A tyrosine on one strand of the target sits at the heart of this site, ringed by side chains from a nanobody's loops and framework. The target is a PemK/MazF family toxin from a type II toxin-antitoxin system of Bacillaceae. Every structure and outcome here is computed, and none has been confirmed by experiment.

Target sequence: MKNKRGEIWYLEINGKRRPVVIISNDNMVVELDRLVATVTSQKARNEFDVVLEDWEKAGLTKPSVVRCSKINTVHYKELLYKIGKLQEQDLERVIKTIRSYF

Starting nanobody: QLQLVESGGGLVQAGGSMRLSCAASGSISSDVMGWHRQAPGKQRELVAAIHGENIQYDDSVKGRFTISRDNTKNTVYLQMNSLKVEDTAVYYCARADDWFDDPSFYWGQGTQVTVSS

Predicted structure:
């Protein structure tokens, strides 16, 4: 299974490069698309931003936030480099926050 | 200015081995380091990448190529075994170190690898 939920990837699309976390379900082997949420080093702005507790263990170099309202669908080929993976507690908080956004 | 210098390319017979090196002018310990290649008439493609303990390979080289790094020498390696004619390409070292604000994505000048049958 490539590009699994909770993994943090360096997205490259149309010359833009930014870290994202995969939030889509791992169920579909043939699915080419992934749903991702933006990862940023900027401060949280509202209750739909998750401040990561274990950002260093996740492979990030700065204190980081997942913006759970900044969701995009990307093709798996646009995921260039694997940065790391969210720790279980942070992933649980991200998924819970995404569910509450809807 | 950060610089990446590849070395180790050349001509090798199919089934042979070759090791590429990429020396960086600064620390690479926290960076994503990668090898890409571009064959004649084709787009540049990812071959292998390393970040911390995470290693990734293109399916076409898995089991034959090994990426590694030496942080004390600021150098990344690509060990290429069981080489095939289709591995013929210019191989480029790449570095990404600032993912959030300003993408600092650096390429070396490339080194030619030619695999003869």
């Amino acid at each position: 299974m490539k590009n699994k939920r909770g993994e943090i990837w360096y997205l490259e699309i149309n010359g833009k490069r930014r870290p994202v976390v995969i939030i889509s379900n791992d169920n579909m082997v043939v699915e080419l698309d992934r749903l991702v949420a933006t990862v940023t080093s900027q401060k949280a702005r509202n209750e739909f931003d998750v401040v990561l507790e274990d950002w260093e263990k996740a492979g990030l170099t700065k204190p980081s936030v997942v913006r759970c309202s900044k969701i995009n669908t990307v093709h798996y080929k646009e995921l260039l480099y694997k940065i790391g993976k969210l720790q279980e507690q942070d992933l649980e908080r991200v998924i819970k926050t995404i569910r509450s956004y809807f | 200015q950060l610089q990446l210098v590849e070395s180790g390319g050349g001509l090798v017979q199919a089934g042979g081995s070759m090791r590429l090196s990429c020396a960086a002018s600064g620390s690479i310990s926290s960076d994503v380091m990668g090898w890409h290649r571009q064959a004649p008439g084709k787009q540049r493609e990812l071959v292998a990448a390393i970040h911390g303990e995470n290693i990734q390979y293109d399916d076409s080289v898995k089991g034959r190529f090994t990426i590694s790094r030496d942080n004390t020498k600021n150098t990344v390696y690509l060990q290429m075994n069981s080489l095939k004619v289709e591995d013929t390409a210019v191989y480029y070292c790449a570095r990404a170190d600032d993912w959030f604000d300003d993408p600092s994505f650096y390429w070396g000048q490339g080194t030619q690898v030619t695999v003869s049958s």

That tyrosine is Y81. The nanobody surrounds it with V32 in CDR1, A49 in CDR2, A96 and F105 in CDR3, and framework residues H36 and L46. Nearby, the binder's Q56 hydrogen-bonds to the backbone of target L80 and K82, while its F100 covers target P19, V39, T40, S41 and K62. All edits are to the nanobody, and each design is compared with the baseline, the best design so far.

The interface after Q56Y+W99F+P103D is predicted to be less stable. In CDR2, Q56 gives up the amide that bonds to the target's backbone. In CDR3, a smaller ring replaces the tryptophan against target Y10, P19 and I83, and an acid replaces the proline against R17. The variant cannot be placed reliably, so its new contacts are unknown.

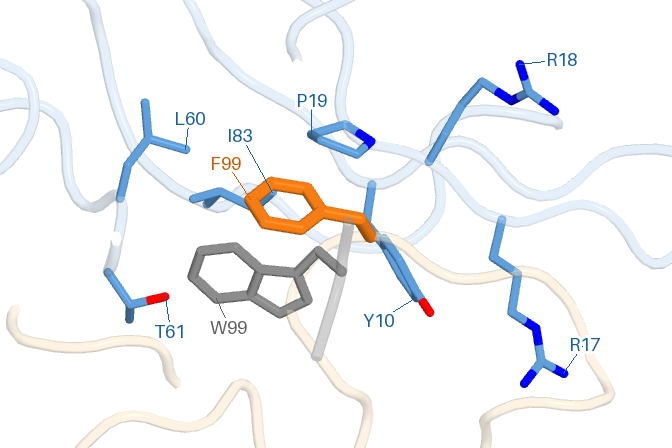
W99F overlaid on the baseline pose near target Y10, P19 and I83, with the old side chain gray, the new one orange and target residues blue. Only one of the repeated predictions is pictured each time, with dashes for its possible hydrogen bonds; the text follows the consensus of the predictions, so the two can differ.

H51Y+A96L+W99V is predicted to be favorable for binding. In CDR3, leucine reaches target Y10 as well as Y81, while the smaller V99 keeps P19 and I83 but leaves Y10. In CDR2, Y51 still rests on target I83, without histidine's backbone hydrogen bond or G59 contact. Nonpolar bulk may be better distributed around Y10, though no edit can be credited alone. This becomes the baseline.

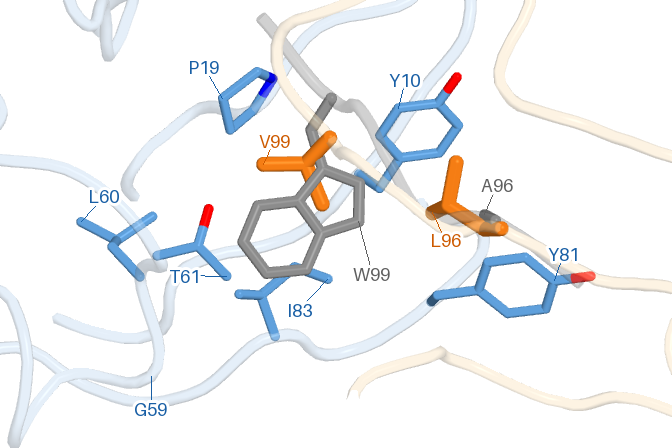
W99V and A96L beside target Y10, P19, Y81 and I83.

The Q56N+V99W+F105D variant shows far poorer predicted binding and has no dependable pose. Asparagine may be too short to reach the backbone that Q56 holds, and aspartate puts a charge where F105 lay against target R17, L80 and Y81. The restored tryptophan could also crowd the binder's L96.

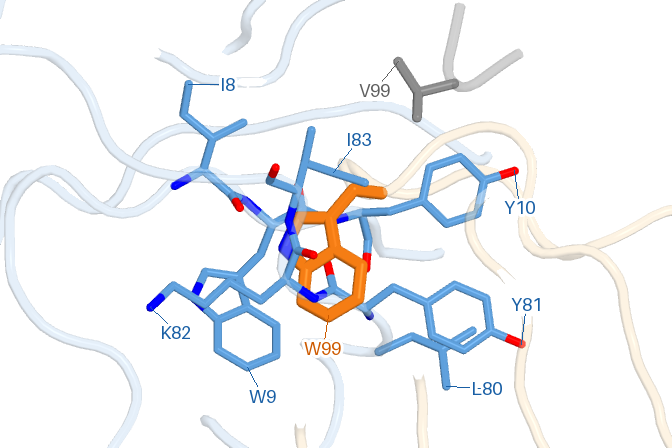
V99W overlaid on the baseline pose near target Y10, Y81 and I83.

The Y57F+L96F+D101L variant's expected affinity falls sharply. Y57 in CDR2 and D101 in CDR3 only graze target K2 and K62, respectively, whereas L96 fits against target Y10 and Y81. A rigid ring might not fit there, but there is no trustworthy structure to check.

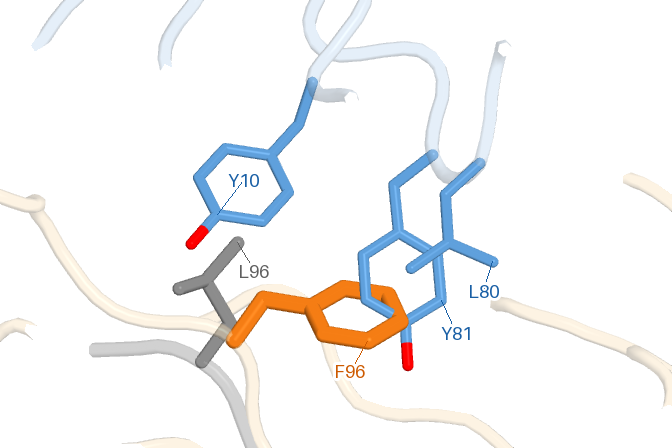
L96F overlaid on the baseline pose near target Y10, L80 and Y81.

In the V99I+D101S+F105W variant, the modelled association is far weaker than in the baseline. The edits remove a CDR3 charge and enlarge the side chains facing target P19 and Y81. Crowding is possible, although the new arrangement is uncertain.

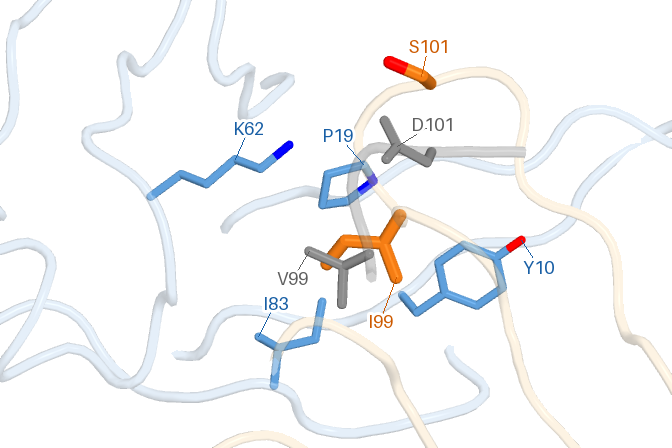
V99I and D101S with target Y10, P19, K62 and I83.

The interface after V32Y+Q56E+V99L is predicted to be much less stable, and no clear pose emerges. Tyrosine adds bulk beside target Y81, and leucine reshapes the contact with P19 and I83. Glutamate matches glutamine's length, but its charged side chain cannot donate a hydrogen bond to a backbone carbonyl.

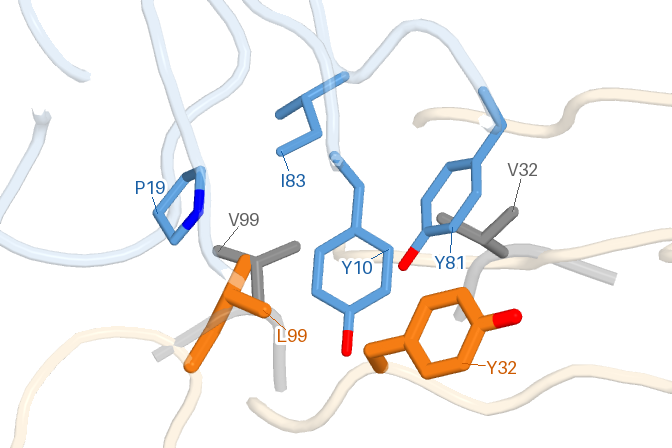
V99L and V32Y with target Y10, P19, Y81 and I83.

N54V+Q56V+V99F is computed to be strongly unfavorable for binding. N54 in CDR2 only brushes target I83 and G84, so losing Q56's hydrogen bonds or placing a ring against target P19 seems a likelier cause. The variant's own contacts are unresolved.

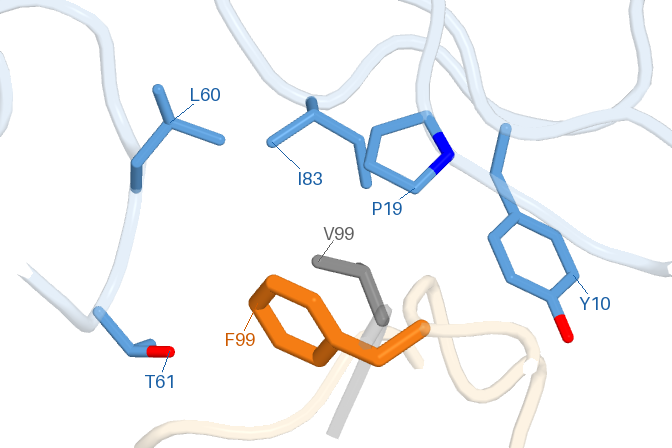
V99F overlaid on the baseline pose near target Y10, P19 and I83.

The N54V+L96F+F100A variant shows much poorer modelled binding, without a reliable placement. Alanine removes the ring that spans the target patch around P19, S41 and L60, and phenylalanine again enlarges binder position 96. Either could contribute.

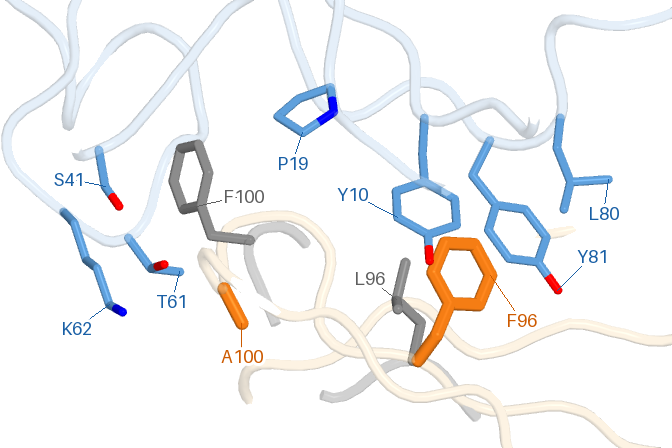
F100A and L96F overlaid on the baseline pose near target Y10, P19, S41 and Y81.

The F105L variant's predicted affinity is roughly maintained. Phenylalanine lies against target R17, L80 and Y81, whereas leucine only skims E12, R17 and Y81, and the binder's L46 loses target L80. That this costs so little suggests the ring is dispensable here. With no gain, the baseline keeps F105.

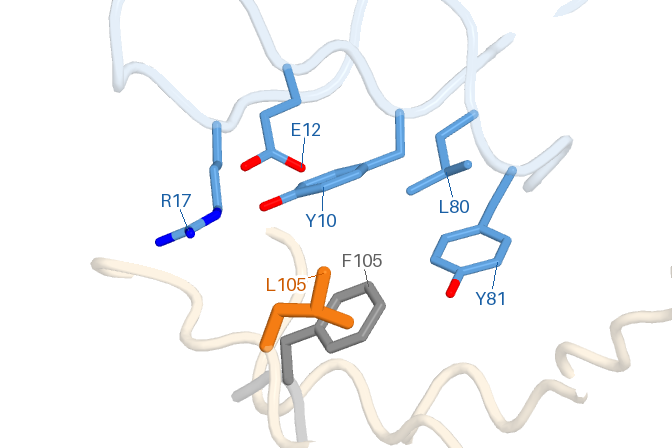
F105L beside target E12, R17, L80 and Y81.

In the Q56V variant, the predicted hold on the target is far weaker than in the baseline. This edit stands alone, so the loss belongs to position 56. Valine's short, nonpolar side chain cannot hydrogen-bond to the backbone of target L80 and K82. No convincing pose remains, which suggests those bonds help align the nanobody on the strand.

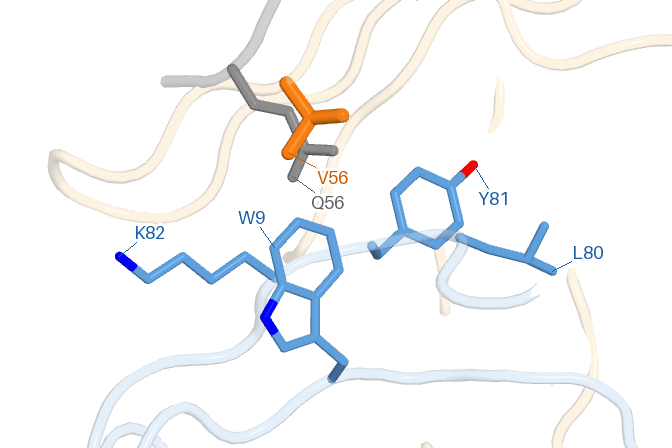
Q56V with target W9, L80, Y81 and K82.

The interface after A49M+N54G+Q56V is expected to be far less stable, and its geometry is uncertain. Methionine lengthens a side chain facing target Y81, and glycine makes CDR2 more flexible. Q56V is damaging enough alone that little can be learned about its companions.

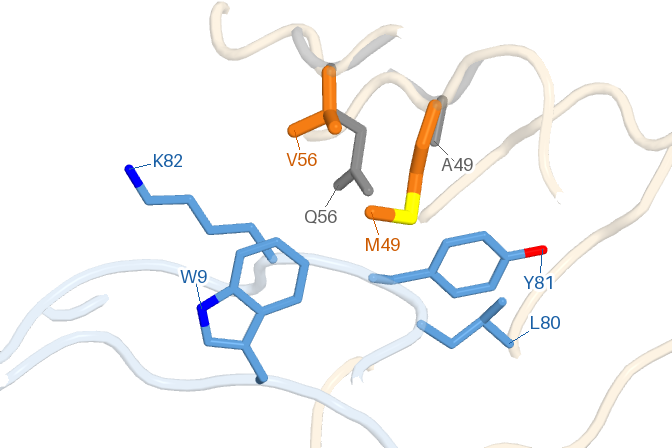
Q56V and A49M overlaid on the baseline pose near target L80, Y81 and K82.

Y51R is predicted to be highly unfavorable for binding. A ring resting on target I83 becomes a flexible, positively charged chain, and the nanobody no longer settles in a clear position. That nonpolar contact probably offers too little to repay burying a charge.

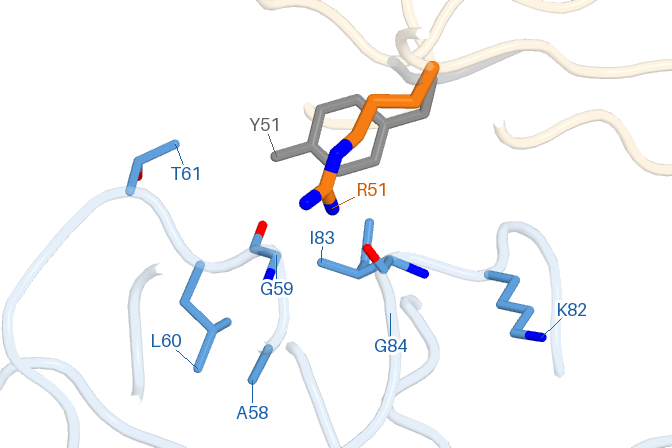
Y51R overlaid on the baseline pose near target G59, K82 and I83.

The G34A+A49Y+Y51W variant shows far poorer computed binding. Each new side chain finds a partner: A34 in CDR1 meets target Y81, Y49 lies on Y81 and K82 and bonds to the latter's backbone, and W51 covers T61 and I83. However, the binder's Q56 loses its backbone hydrogen bonds and its L46 loses target L80. The added bulk seems to displace interactions worth more than those it creates.

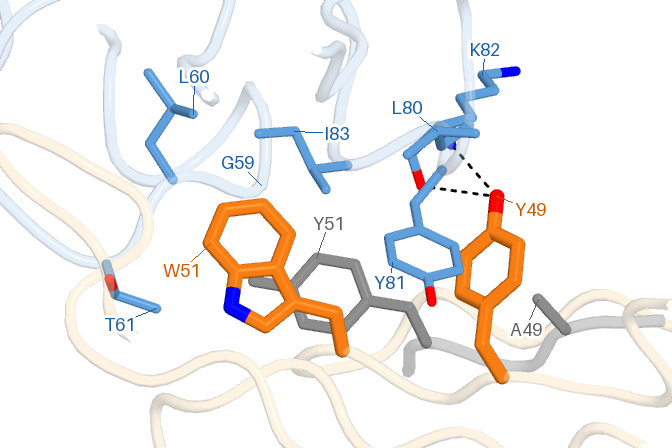
Y51W and A49Y beside target T61, Y81, K82 and I83.

The L96M+F100K+D101Q variant's predicted affinity drops steeply. Lysine replaces a broadly packed ring with a positive charge near target K62, just as the neighboring acid is removed, and methionine changes the fit at target Y10 and Y81. Repulsion is plausible, but no firm pose confirms it.

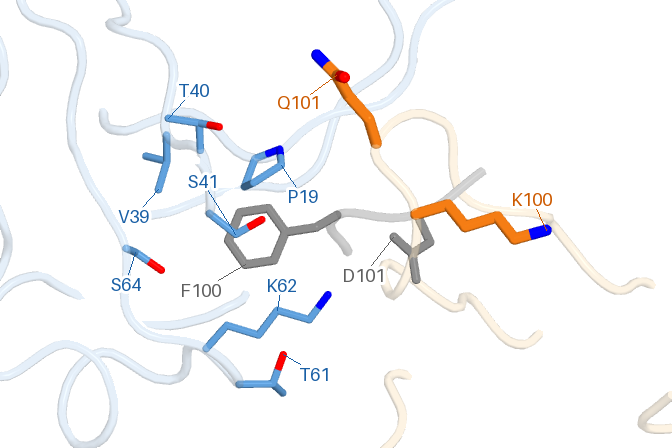
F100K and D101Q overlaid on the baseline pose near target P19, S41 and K62.

In the Y51A+Q56N+V99I variant, the modelled association is much weaker than in the baseline. Alanine withdraws the ring from target I83, asparagine shortens the amide's reach, and isoleucine adds bulk near target P19. With the placement in doubt, a loosened CDR2 grip is only an inference.

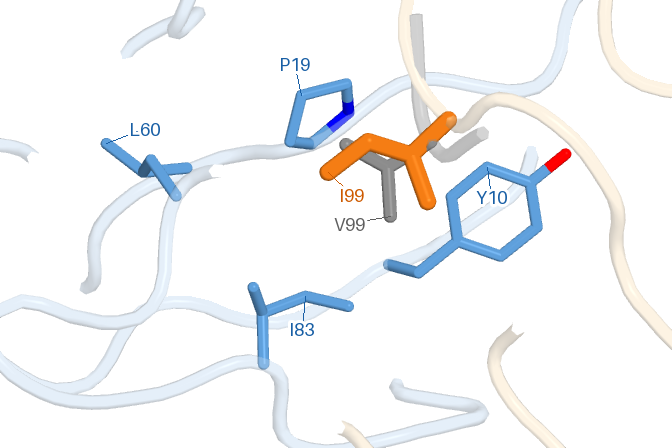
V99I with target Y10, P19, L60 and I83.

The interface after V32W+F100Y+F105Y is predicted to be far less stable. Tryptophan may crowd target Y81, and each tyrosine brings a hydroxyl that would need a partner if buried. No credible pose distinguishes these possibilities.

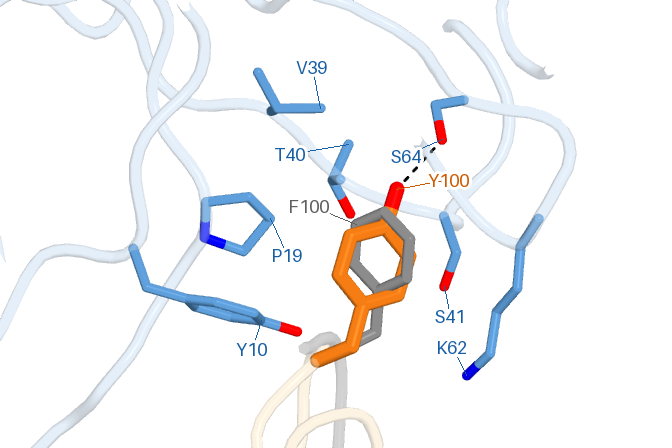
F100Y with target P19, V39, T40, S41 and K62.

F100V is computed to be favorable for binding. Valine keeps target T40, S41 and L60 but gives up P19, V39 and K62. Meanwhile the binder's V99 gains target T61, and its L96 loses target Y81. These contacts do not explain the improvement, though a smaller nonpolar residue evidently can serve here. V100 joins the baseline.

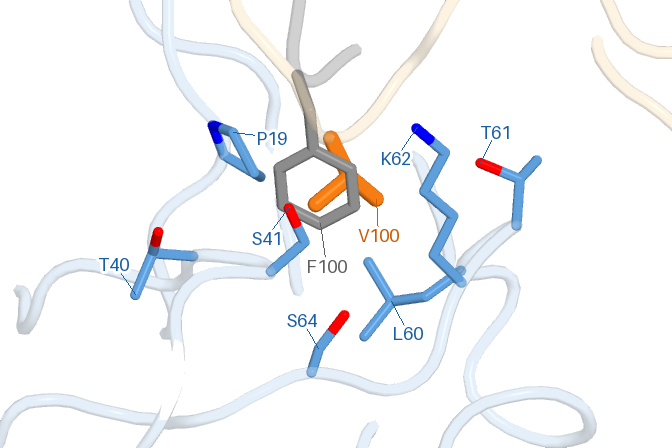
F100V beside target P19, T40, S41 and L60.

The L96I+V100F+P103R variant shows far better predicted binding and becomes the baseline. I96 touches target Y81 as well as Y10, and F100 regains its broad patch. R103 makes no lasting contact where proline lay on target Y10 and R17, but its neighbor D102 now meets target K16 and bonds to R17's backbone. The binder's V99 shifts from target T61 and I83 to Y10, and its D101 loses a hydrogen bond to target S41.

Removing proline may let CDR3 rearrange. Since restoring F100 alone would undo the previous gain, the benefit appears to need L96I, P103R or both.

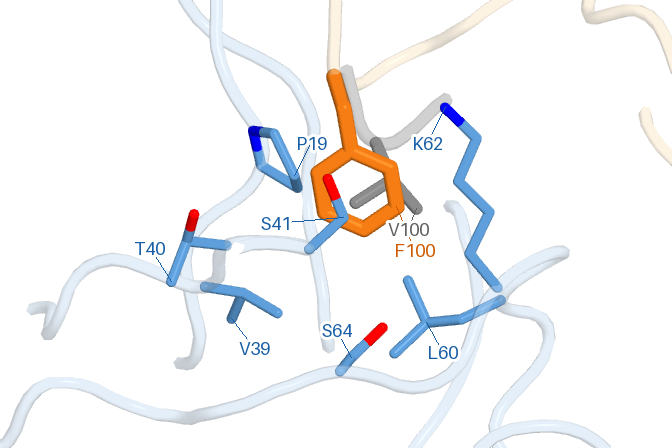
V100F beside target P19, V39, T40, S41, L60 and K62.

The S30G+Y51P+F105Y variant's expected affinity decreases greatly, and its pose is unreliable. S30 in CDR1 hardly reaches target T61, but the baseline's Y51 rests on target G59 and I83 and bonds to G59's backbone. Proline cannot reproduce that and may distort CDR2, while Y105 adds a hydroxyl near target Y10, R17 and Y81.

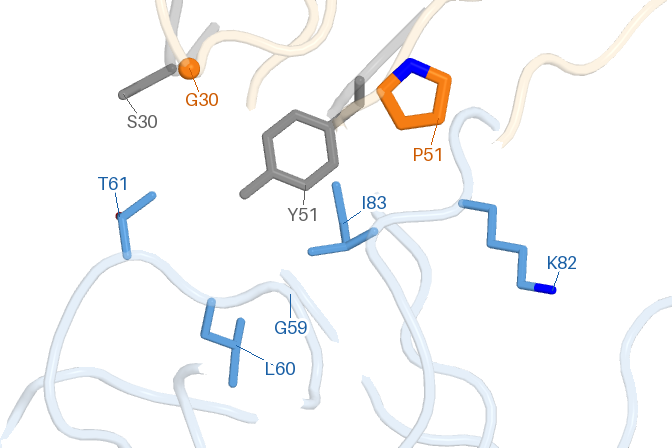
Y51P and S30G overlaid on the baseline pose near target G59, T61 and I83.

The best design overall carries H51Y+A96I+W99V+P103R relative to the start. It is predicted to bind far better, with a confidently modelled interface.

Its sequence: QLQLVESGGGLVQAGGSMRLSCAASGSISSDVMGWHRQAPGKQRELVAAIYGENIQYDDSVKGRFTISRDNTKNTVYLQMNSLKVEDTAVYYCARIDDVFDDRSFYWGQGTQVTVSS

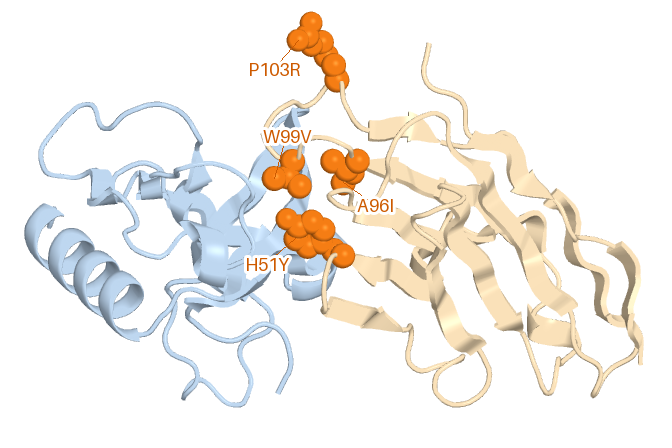
The whole final complex, with the target pale blue, the binder pale orange and side chains that differ from the start as orange spheres.

The predictions favor a binder that encloses target Y81 while holding the backbone on either side of it. On the nanobody, that means compact V32 and A49, nonpolar L46, a hydrogen bond from H36, and a branched aliphatic residue at 96 that reaches target Y10 too. Glutamine at 56 supplies the backbone bonds, and every design replacing it fares worse, although only valine is tested alone. Tyrosine at 51 suits target G59 and I83.

In CDR3, the predictions favor valine at 99 and a nonpolar residue at 100, with either phenylalanine or leucine tolerated at 105. The best design also forms salt bridges from D98 to target K62 and from D102 to target R17, though neither acid is edited. The predictions argue against arginine at 51 and, less certainly because the edits come in groups, against large rings at 32, 49 or 96 and charges or hydroxyls at 100 and 105.